# Teaching a nanobody to hold a CBS domain protein

The starting design was a nanobody, a single antibody domain of 115 residues. Its target was a CBS domain-containing protein from Rhodobacterales. Every structure and every binding effect described here was computed, not measured, so whether any of these designs truly binds remained unknown.

Target sequence: MRDVHQIMQSDVTIITPDTTAQAVAALMQARNIGFVPVCENRRPVGVVTDRDIVLRLMCRTGLGADMSVGQIMSEPVITCRADDSISHGAGIMGDYQIRRLIVCDDDGQIVGILSLGDIARDVCEKTAGETLGEIVEFR

Starting binder sequence: QVQLVESGGGLVQAGGSLRLSCAASGFTFSTKSMYWYRQAPGKEREWVAAISGYRSSPEYADSVKGRFTISRDNAKNTVYLQMNSLKPEDTAVYYCYVYPRGDYWGQGTQVTVSA

Backbone model:
């Protein structure tokens, strides 16, 4: 019924692989976000989270804030299309055990982020009783 | 199941060269950053070099820049550390490291640089 683009966050902060961990942490703090797509020419090549910075950088001996996010980002990138159904997006989240998807256009360029929260808000806006089965189940 | 096996260490005179290898298995090698660390006696383990999965982009600790080169061969699931212009201060056990789902270290290979 609804497409991903109708509920996704389209105001997306992106960075490049050569962005330093210090710069992305500052960006996360300034924008109050914990999930940042890493892109080359607007094409996603990875994702970095505040958890990645804590676990992959700050908890390791000798790695510094100057380390490029390309060393700590997650690959491969899990994506969906803007015109995919919300159910398809939820299915991908379940299959990969993730709470966020990068949303791309037909050219593979990033146009948004779909979160589990976006899906949950959409379900809550429908009449509650008739849509109980549409709430995303995580396995 | 993740396994990292280092090789290539040994005794070399100052100014000499060695190439270390780390054979990796048990995870998707081509998408993971690979790291070299070293630990001298009585010191904490320190980072030496990293190479990303994306574009195989290298990074180095200041103490080894210009002397060491990290590289990878994704067909062989192997990461290398070419060590040139070796100094006695480079004497350490060298460890291969990866973080696929938790920390995994190799057994280490001893490098000894004599004056």
């Amino acid at each position: 019924m609804r497409d991903v683009h109708q509920i996704m966050q389209s105001d997306v902060t992106i960075i490049t692989p050569d962005t330093t961990a210090q710069a992305v942490a500052a960006l996360m703090q300034a924008r109050n976000i914990g999930f940042v797509p890493v892109c080359e020419n607007r094409r996603p090549v990875g994702v970095v989270t505040d958890r990645d910075i804590v676990l992959r950088l700050m908890c390791r001996t000798g790695l510094g804030a100057d380390m490029s996010v390309g060393q700590i980002m997650s690959e491969p990138v899990i994506t969906c299309r803007a015109d995919d159904s919300i159910s398809h997006g939820a299915g991908i989240m379940g299959d990969y055990q993730i709470r966020r998807l990068i949303v791309c256009d037909d050219d593979g360029q990033i146009v948004g982020i779909l979160s589990l929260g976006d899906i949950a808000r959409d379900v809550c806006e429908k009449t509650a009783g008739e849509t109980l089965g549409e709430i995303v189940e995580f396995r | 199941q993740v396994q990292l096996v280092e090789s290539g260490g040994g005794l070399v005179q100052a100014g000499g060269s060695l190439r270390l290898s780390c054979a990796a298995s048990g995870f998707t090698f081509s998408t993971k950053s690979m790291y070299w660390y070293r630990q001298a006696p009585g010191k904490e383990r320190e980072w030496v070099a990293a190479i990303s999965g994306y574009r195989s982009s290298p990074e180095y600790a200041d103490s080894v820049k210009g002397r060491f080169t990290i590289s990878r061969d994704n067909a062989k699931n192997t990461v290398y550390l070419q060590m040139n212009s070796l100094k006695p201060e480079d004497t350490a056990v060298y460890y291969c490291y990866v973080y696929p789902r938790g920390d995994y270290w190799g057994q280490g290979t001893q490098v000894t640089v004599s004056a």

Residues were counted sequentially along each chain, not by an antibody numbering scheme.

In the starting pose, the binder's first loop set T31 against target E75, while the side chains of S33 and Y35 hydrogen-bonded to the backbone of target Q71. In the second loop, S52 and S57 reached Q71 through their own backbones, Y54 sat among target P17, V45 and M73, and E59 hydrogen-bonded to target S68. In the third loop, Y97 and D103 met target R60, and Y99 lay against target L55 and R56. From the framework, W47 covered target G62, L63 and M67.

Each step below was compared with the template, meaning the best design so far.

## Step 1: S to L at position 52

This mutation was predicted to be strongly deleterious, and the template stayed as it was. S52, in the second loop, had hydrogen-bonded to target Q71 through its backbone. With L52 the model could not settle on a placement, so there were no new contacts to read. Leucine is much bulkier than serine, and crowding against Q71 was a likely reason.

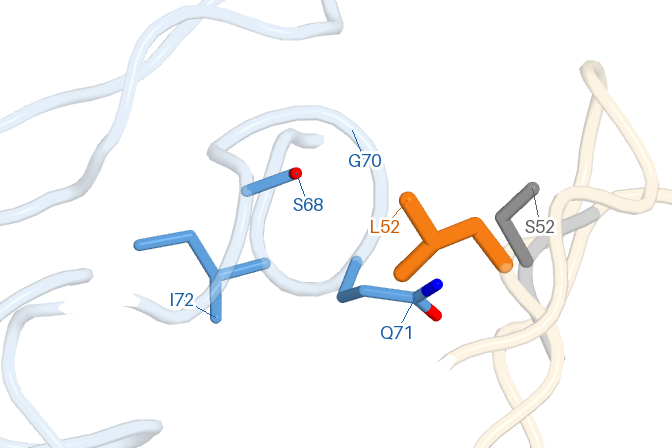
S to L at position 52, laid onto the earlier design's pose, with the old side chain in gray, the new one in orange and target residues S68, G70, Q71 and I72 in blue. In every panel, a dashed line is a polar contact in that particular model; a bond that most other predictions lack is treated as absent in the text.

## Step 2: T to Y at position 31

Here the mutation was predicted to be beneficial, by a clear margin, and Y31 was carried forward in the template. T31, in the first loop, had touched only target E75. Y31 kept that contact and added target P76. The larger aromatic ring probably helped by covering more of the target's surface.

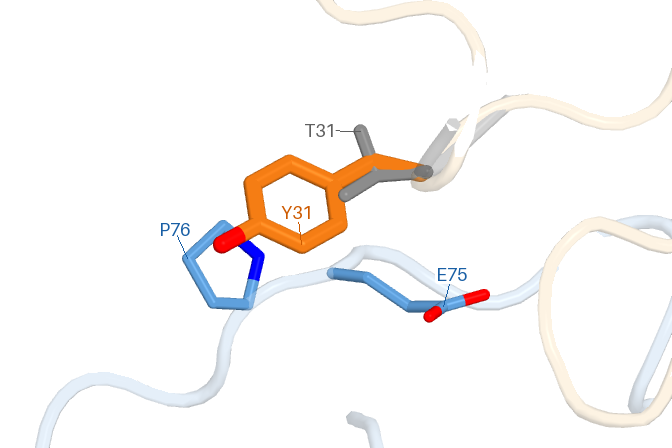
T to Y at position 31, beside target residues E75 and P76.

## Step 3: S to A at position 52

Tested alone, this change was predicted to be neutral, and the template kept S52. Both residues rested against target Q71 and hydrogen-bonded to it through the backbone. Alanine lacks serine's hydroxyl, so that group appeared to contribute little here.

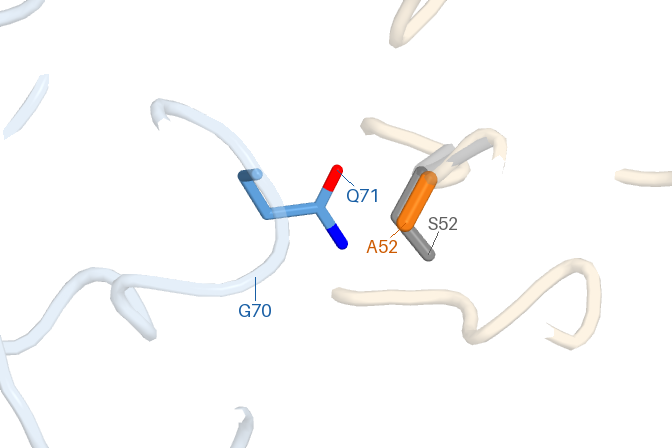
S to A at position 52, beside target residues G70 and Q71.

## Step 4: Y to T at position 31, Y to H at position 99, D to Y at position 103

Together these three mutations were predicted to be strongly deleterious, and none was kept. In the template, Y31 covered target E75 and P76, Y99 lay against target R56, and D103 formed a salt bridge with target R60. The variant had no trustworthy placement. T31 alone would merely have restored the starting design, so the larger loss presumably involved H99, Y103 or both. Tyrosine at 103 could not have supplied the negative charge that had paired with R60.

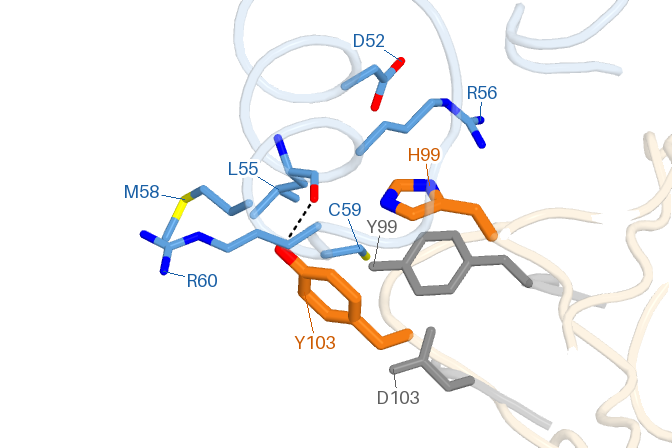
Y to H at position 99 and D to Y at position 103, near target residues R56 and R60.

## Step 5: S to K at position 52

The prediction for this single mutation was strongly deleterious, and the template held. S52 had rested against target Q71 and bonded to it through its backbone; K52 left the complex without a dependable pose. Like leucine, lysine is far larger than serine, which again suggested limited room.

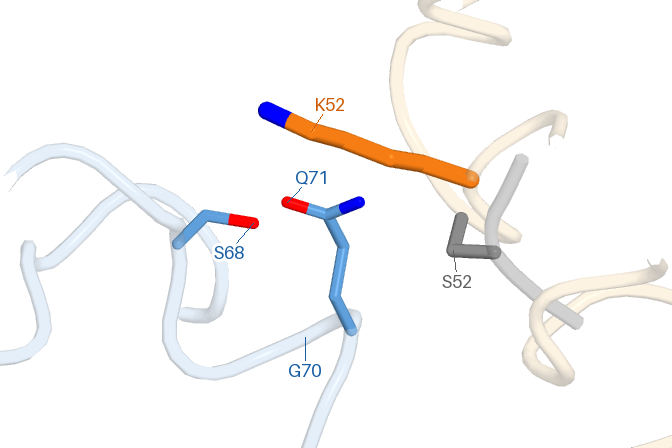
S to K at position 52, beside target residues S68, G70 and Q71.

## Step 6: S to A at position 52, Y to F at position 99, P to G at position 100

As a set, these mutations were predicted to be beneficial, again by a clear margin, and all three entered the template. A52 kept both of serine's contacts with target Q71. F99 stayed against target R56 and gained target I72, while position 100 had no steady contact before or after. S33 lost its bond to the Q71 side chain but kept the one to the Q71 backbone. Since alanine at 52 had been neutral alone, the gain probably came from F99, G100 or the two together; the greasier phenylalanine suited I72.

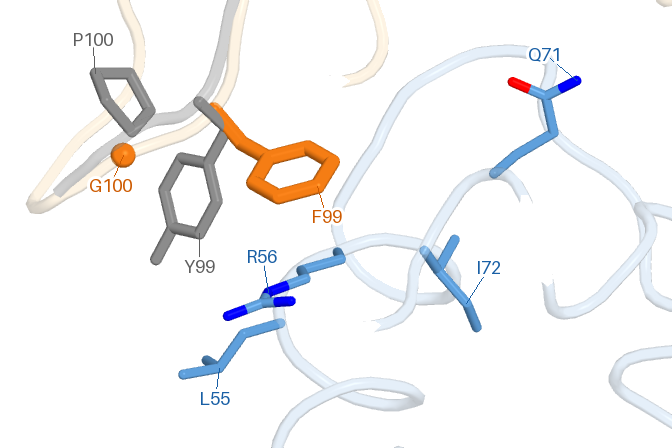
Y to F at position 99 and P to G at position 100, near target residues R56 and I72.

## Step 7: G to S at position 53

This second-loop mutation was predicted to be deleterious, to a moderate degree, and G53 stayed. G53 had only grazed target E75, whereas S53 hydrogen-bonded to it. Neighboring Y54, however, lost its own backbone hydrogen bond to E75. One bond seemed to have been traded for another, at a net cost.

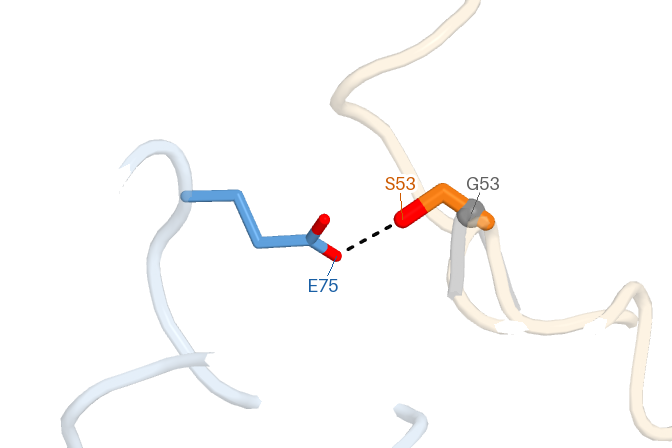
G to S at position 53, beside target residue E75.

## Step 8: G to S at position 53, S to R at position 57, P to A at position 58

The trio was predicted to be strongly deleterious, and the template did not change. This time the pose was readable. S53 bonded to target E75, and R57 formed a new salt bridge with target D18 while keeping its backbone bond to target Q71. A58, like P58, made only slight contact with Q71. Binder E59 gained a bond to Q71 but no longer rested against target S68. These contacts did not explain so large a loss, and the share due to each mutation stayed unknown.

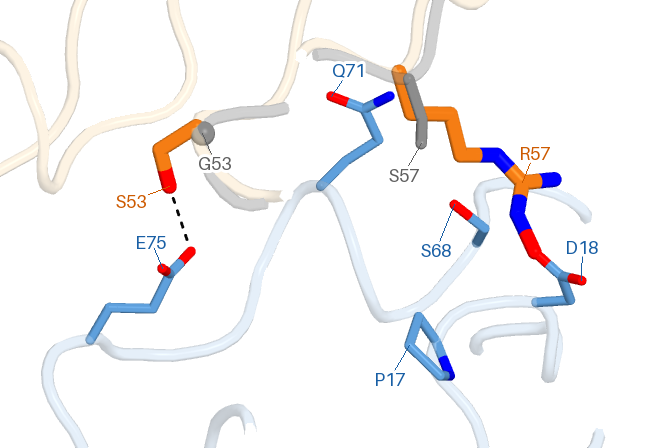
S to R at position 57 and G to S at position 53, near target residues D18 and E75.

## Step 9: Y to I at position 35, A to H at position 50, Y to I at position 54

Made together, these mutations were predicted to be strongly deleterious, and all were dropped. Y35 had sat on target L63 and hydrogen-bonded to the Q71 backbone; Y54 had nestled among target P17, V45 and M73; A50 had brushed Q71. No reliable new pose emerged. Isoleucine has neither ring nor hydroxyl, so both tyrosine sites may have suffered, but the effects were not separated.

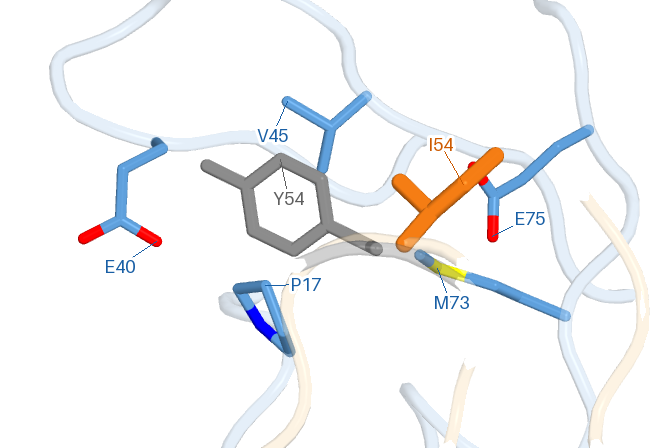
Y to I at position 54, laid onto the earlier design's pose, near target residues P17, V45, M73 and E75.

## Step 10: Y to K at position 35, Y to W at position 54, F to W at position 99

This combination was predicted to be strongly deleterious, leaving the template intact. It altered the Y35 contacts with target L63 and Q71, the Y54 contacts with P17, V45 and M73, and the F99 contacts with R56 and I72. The model gave no firm placement afterward. Lysine's charge was a poor match for greasy L63, though any of the three could have been to blame.

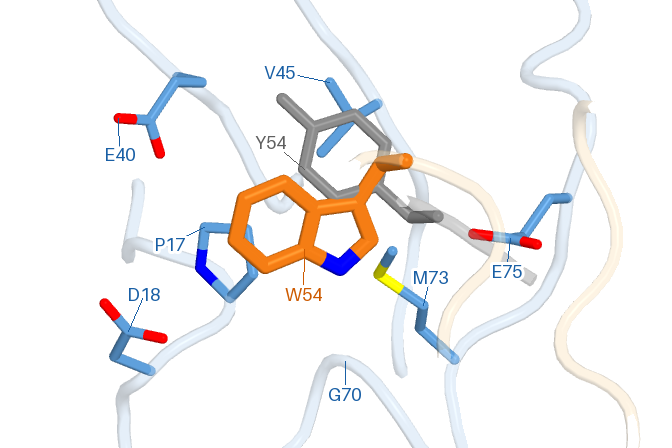
Y to W at position 54, near target residues P17, V45, M73 and E75.

## Step 11: Y to F at position 54

Alone, this mutation was predicted to be strongly deleterious, and Y54 remained. Phenylalanine differs from tyrosine only by lacking the hydroxyl, yet the confident pose disappeared. That pointed to the hydroxyl. The contacts explained it only partly: Y54 had hydrogen-bonded to target E40 in the starting design, but that bond was not among the template's contacts.

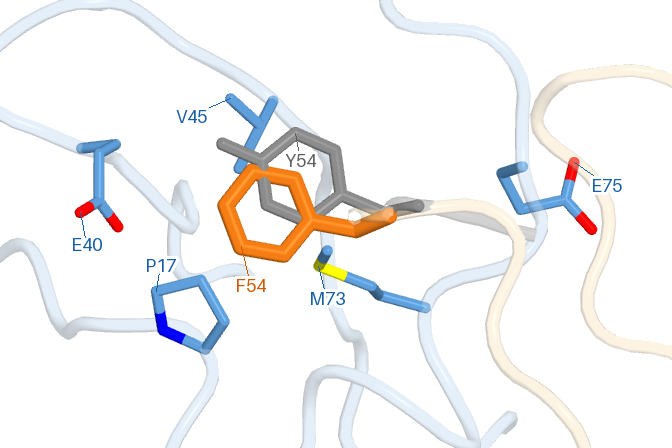
Y to F at position 54, near target residues P17, E40, V45, M73 and E75.

## Step 12: Y to I at position 31, Y to E at position 54, D to K at position 103

The three mutations were jointly predicted to be strongly deleterious, and the template stood. Y31 had covered target E75 and P76, Y54 had filled its site by P17, V45 and M73, and D103 had paired with target R60. The variant's pose could not be trusted. K103 would have put a positive charge where a negative one had met R60, a plausible contributor among three.

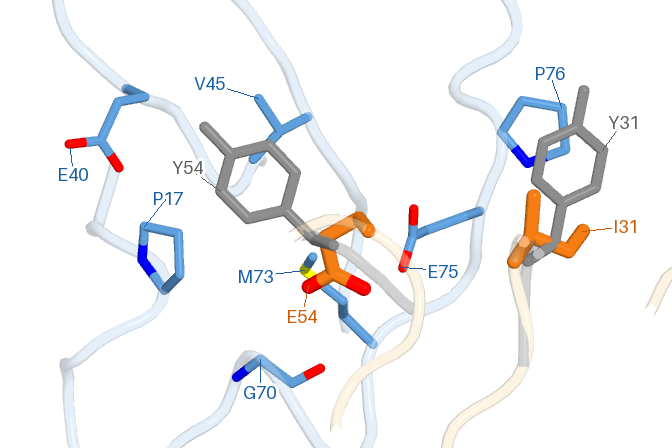
Y to E at position 54 and Y to I at position 31, laid onto the earlier design's pose, near target residues V45, M73, E75 and P76.

## Step 13: S to Y at position 33, G to E at position 53, Y to G at position 54

For this set the prediction was strongly deleterious, and nothing was carried forward. S33 had bonded to the backbone of target Q71, G53 had skimmed target E75, and Y54 had rested on P17, V45 and M73. No secure pose replaced them. Glycine at 54 has no side chain to fill that site, which probably hurt, though the other two changes were not ruled out.

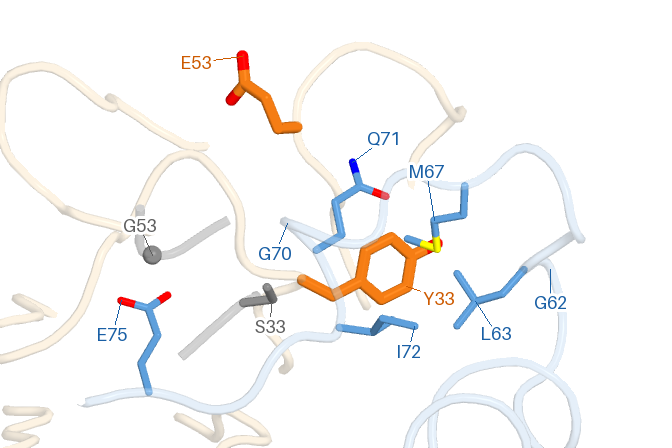
S to Y at position 33 and G to E at position 53, near target residues Q71 and E75.

## Step 14: Y to G at position 31

This lone mutation was predicted to be strongly deleterious, so Y31 stayed. Y31 had covered target E75 and P76; with G31, the placement became unreliable. Glycine offers no side chain to cover either residue, the likeliest reason.

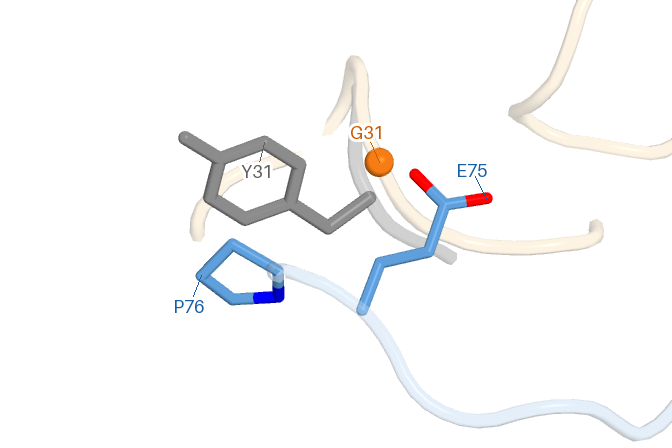
Y to G at position 31, beside target residues E75 and P76.

## Step 15: A to D at position 52

On its own, this mutation was predicted to be strongly deleterious, and A52 was retained. A52 had rested against target Q71 and bonded to it through its backbone, but D52 yielded no convincing pose. Aspartate is larger than alanine or serine and also charged, so size, charge or both may have counted.

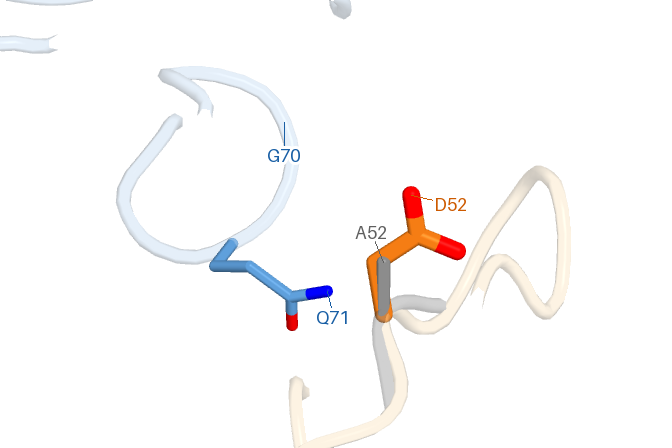
A to D at position 52, laid onto the earlier design's pose, beside target residues G70 and Q71.

## Step 16: Y to L at position 35, I to G at position 51, F to V at position 99

Combined, these mutations were predicted to be strongly deleterious, and the template was unchanged. Y35 had touched target L63 and bonded to the Q71 backbone, I51 had lightly met Q71, and F99 had lain against R56 and I72. The new pose was too uncertain to interpret. Leucine could not have made Y35's side-chain hydrogen bond, but the blame could not be divided.

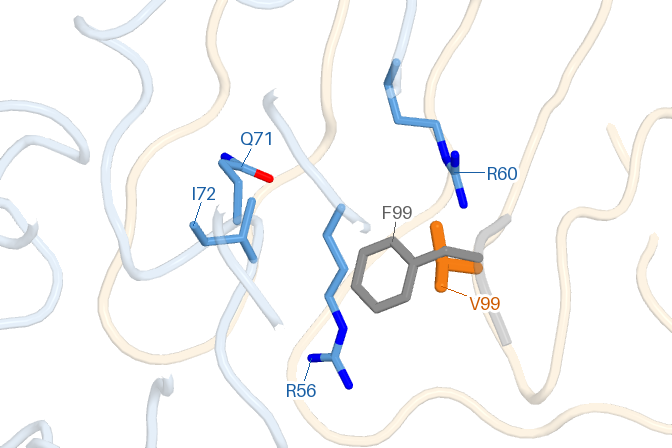
F to V at position 99, laid onto the earlier design's pose, near target residues R56 and I72.

## Step 17: A to L at position 52, E to P at position 59, F to Y at position 99

This group was predicted to be strongly deleterious, and the template kept A52, E59 and F99. Those residues had met target Q71, target S68 and Q71, and target R56 and I72, respectively. No stable placement was found for the variant. Leucine at 52 had already failed alone in the starting design, so it may have been enough here, too.

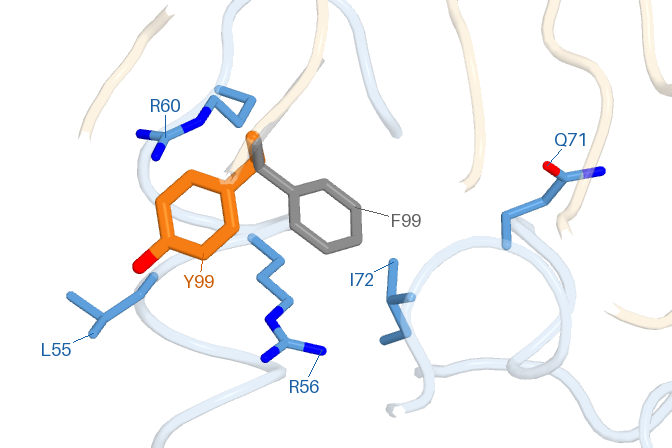
F to Y at position 99, laid onto the earlier design's pose, near target residues R56 and I72.

## The final design

The best design was the template from step 6, carrying Y31, A52, F99 and G100. It was predicted to be a large improvement over the starting design, with a confident pose.

Final binder sequence: QVQLVESGGGLVQAGGSLRLSCAASGFTFSYKSMYWYRQAPGKEREWVAAIAGYRSSPEYADSVKGRFTISRDNAKNTVYLQMNSLKPEDTAVYYCYVFGRGDYWGQGTQVTVSA

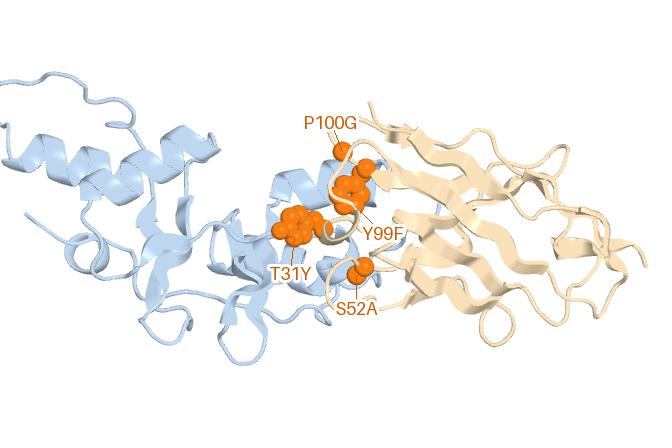
The whole final complex, with the target in pale blue, the binder in pale orange and the side chains that differ from the start as orange spheres.

## What this target wanted from a binder

The predictions favored a broad aromatic side chain at position 31, over target E75 and P76: tyrosine surpassed threonine, and glycine failed alone. Position 52, against target Q71, called for something small. Alanine and serine were equivalent, while leucine, lysine and aspartate each failed alone.

Position 54 favored tyrosine, hydroxyl included, since even phenylalanine failed. Next to it, glycine at 53 was preferred to serine. Phenylalanine at 99 suited target R56 and I72, although its benefit was never separated from that of glycine at 100.

Other lessons were less certain, because the changes came in groups. The contacts supported keeping tyrosine at 35 for target L63 and Q71, small polar serine at 33 for the Q71 backbone, glutamate at 59 for target S68, and a negative charge at 103 for target R60. W47 and Y97 also touched the target but were never varied. The predictions advised against bulk at 52, against losing the side chain at 31, and against any replacement tried at 54.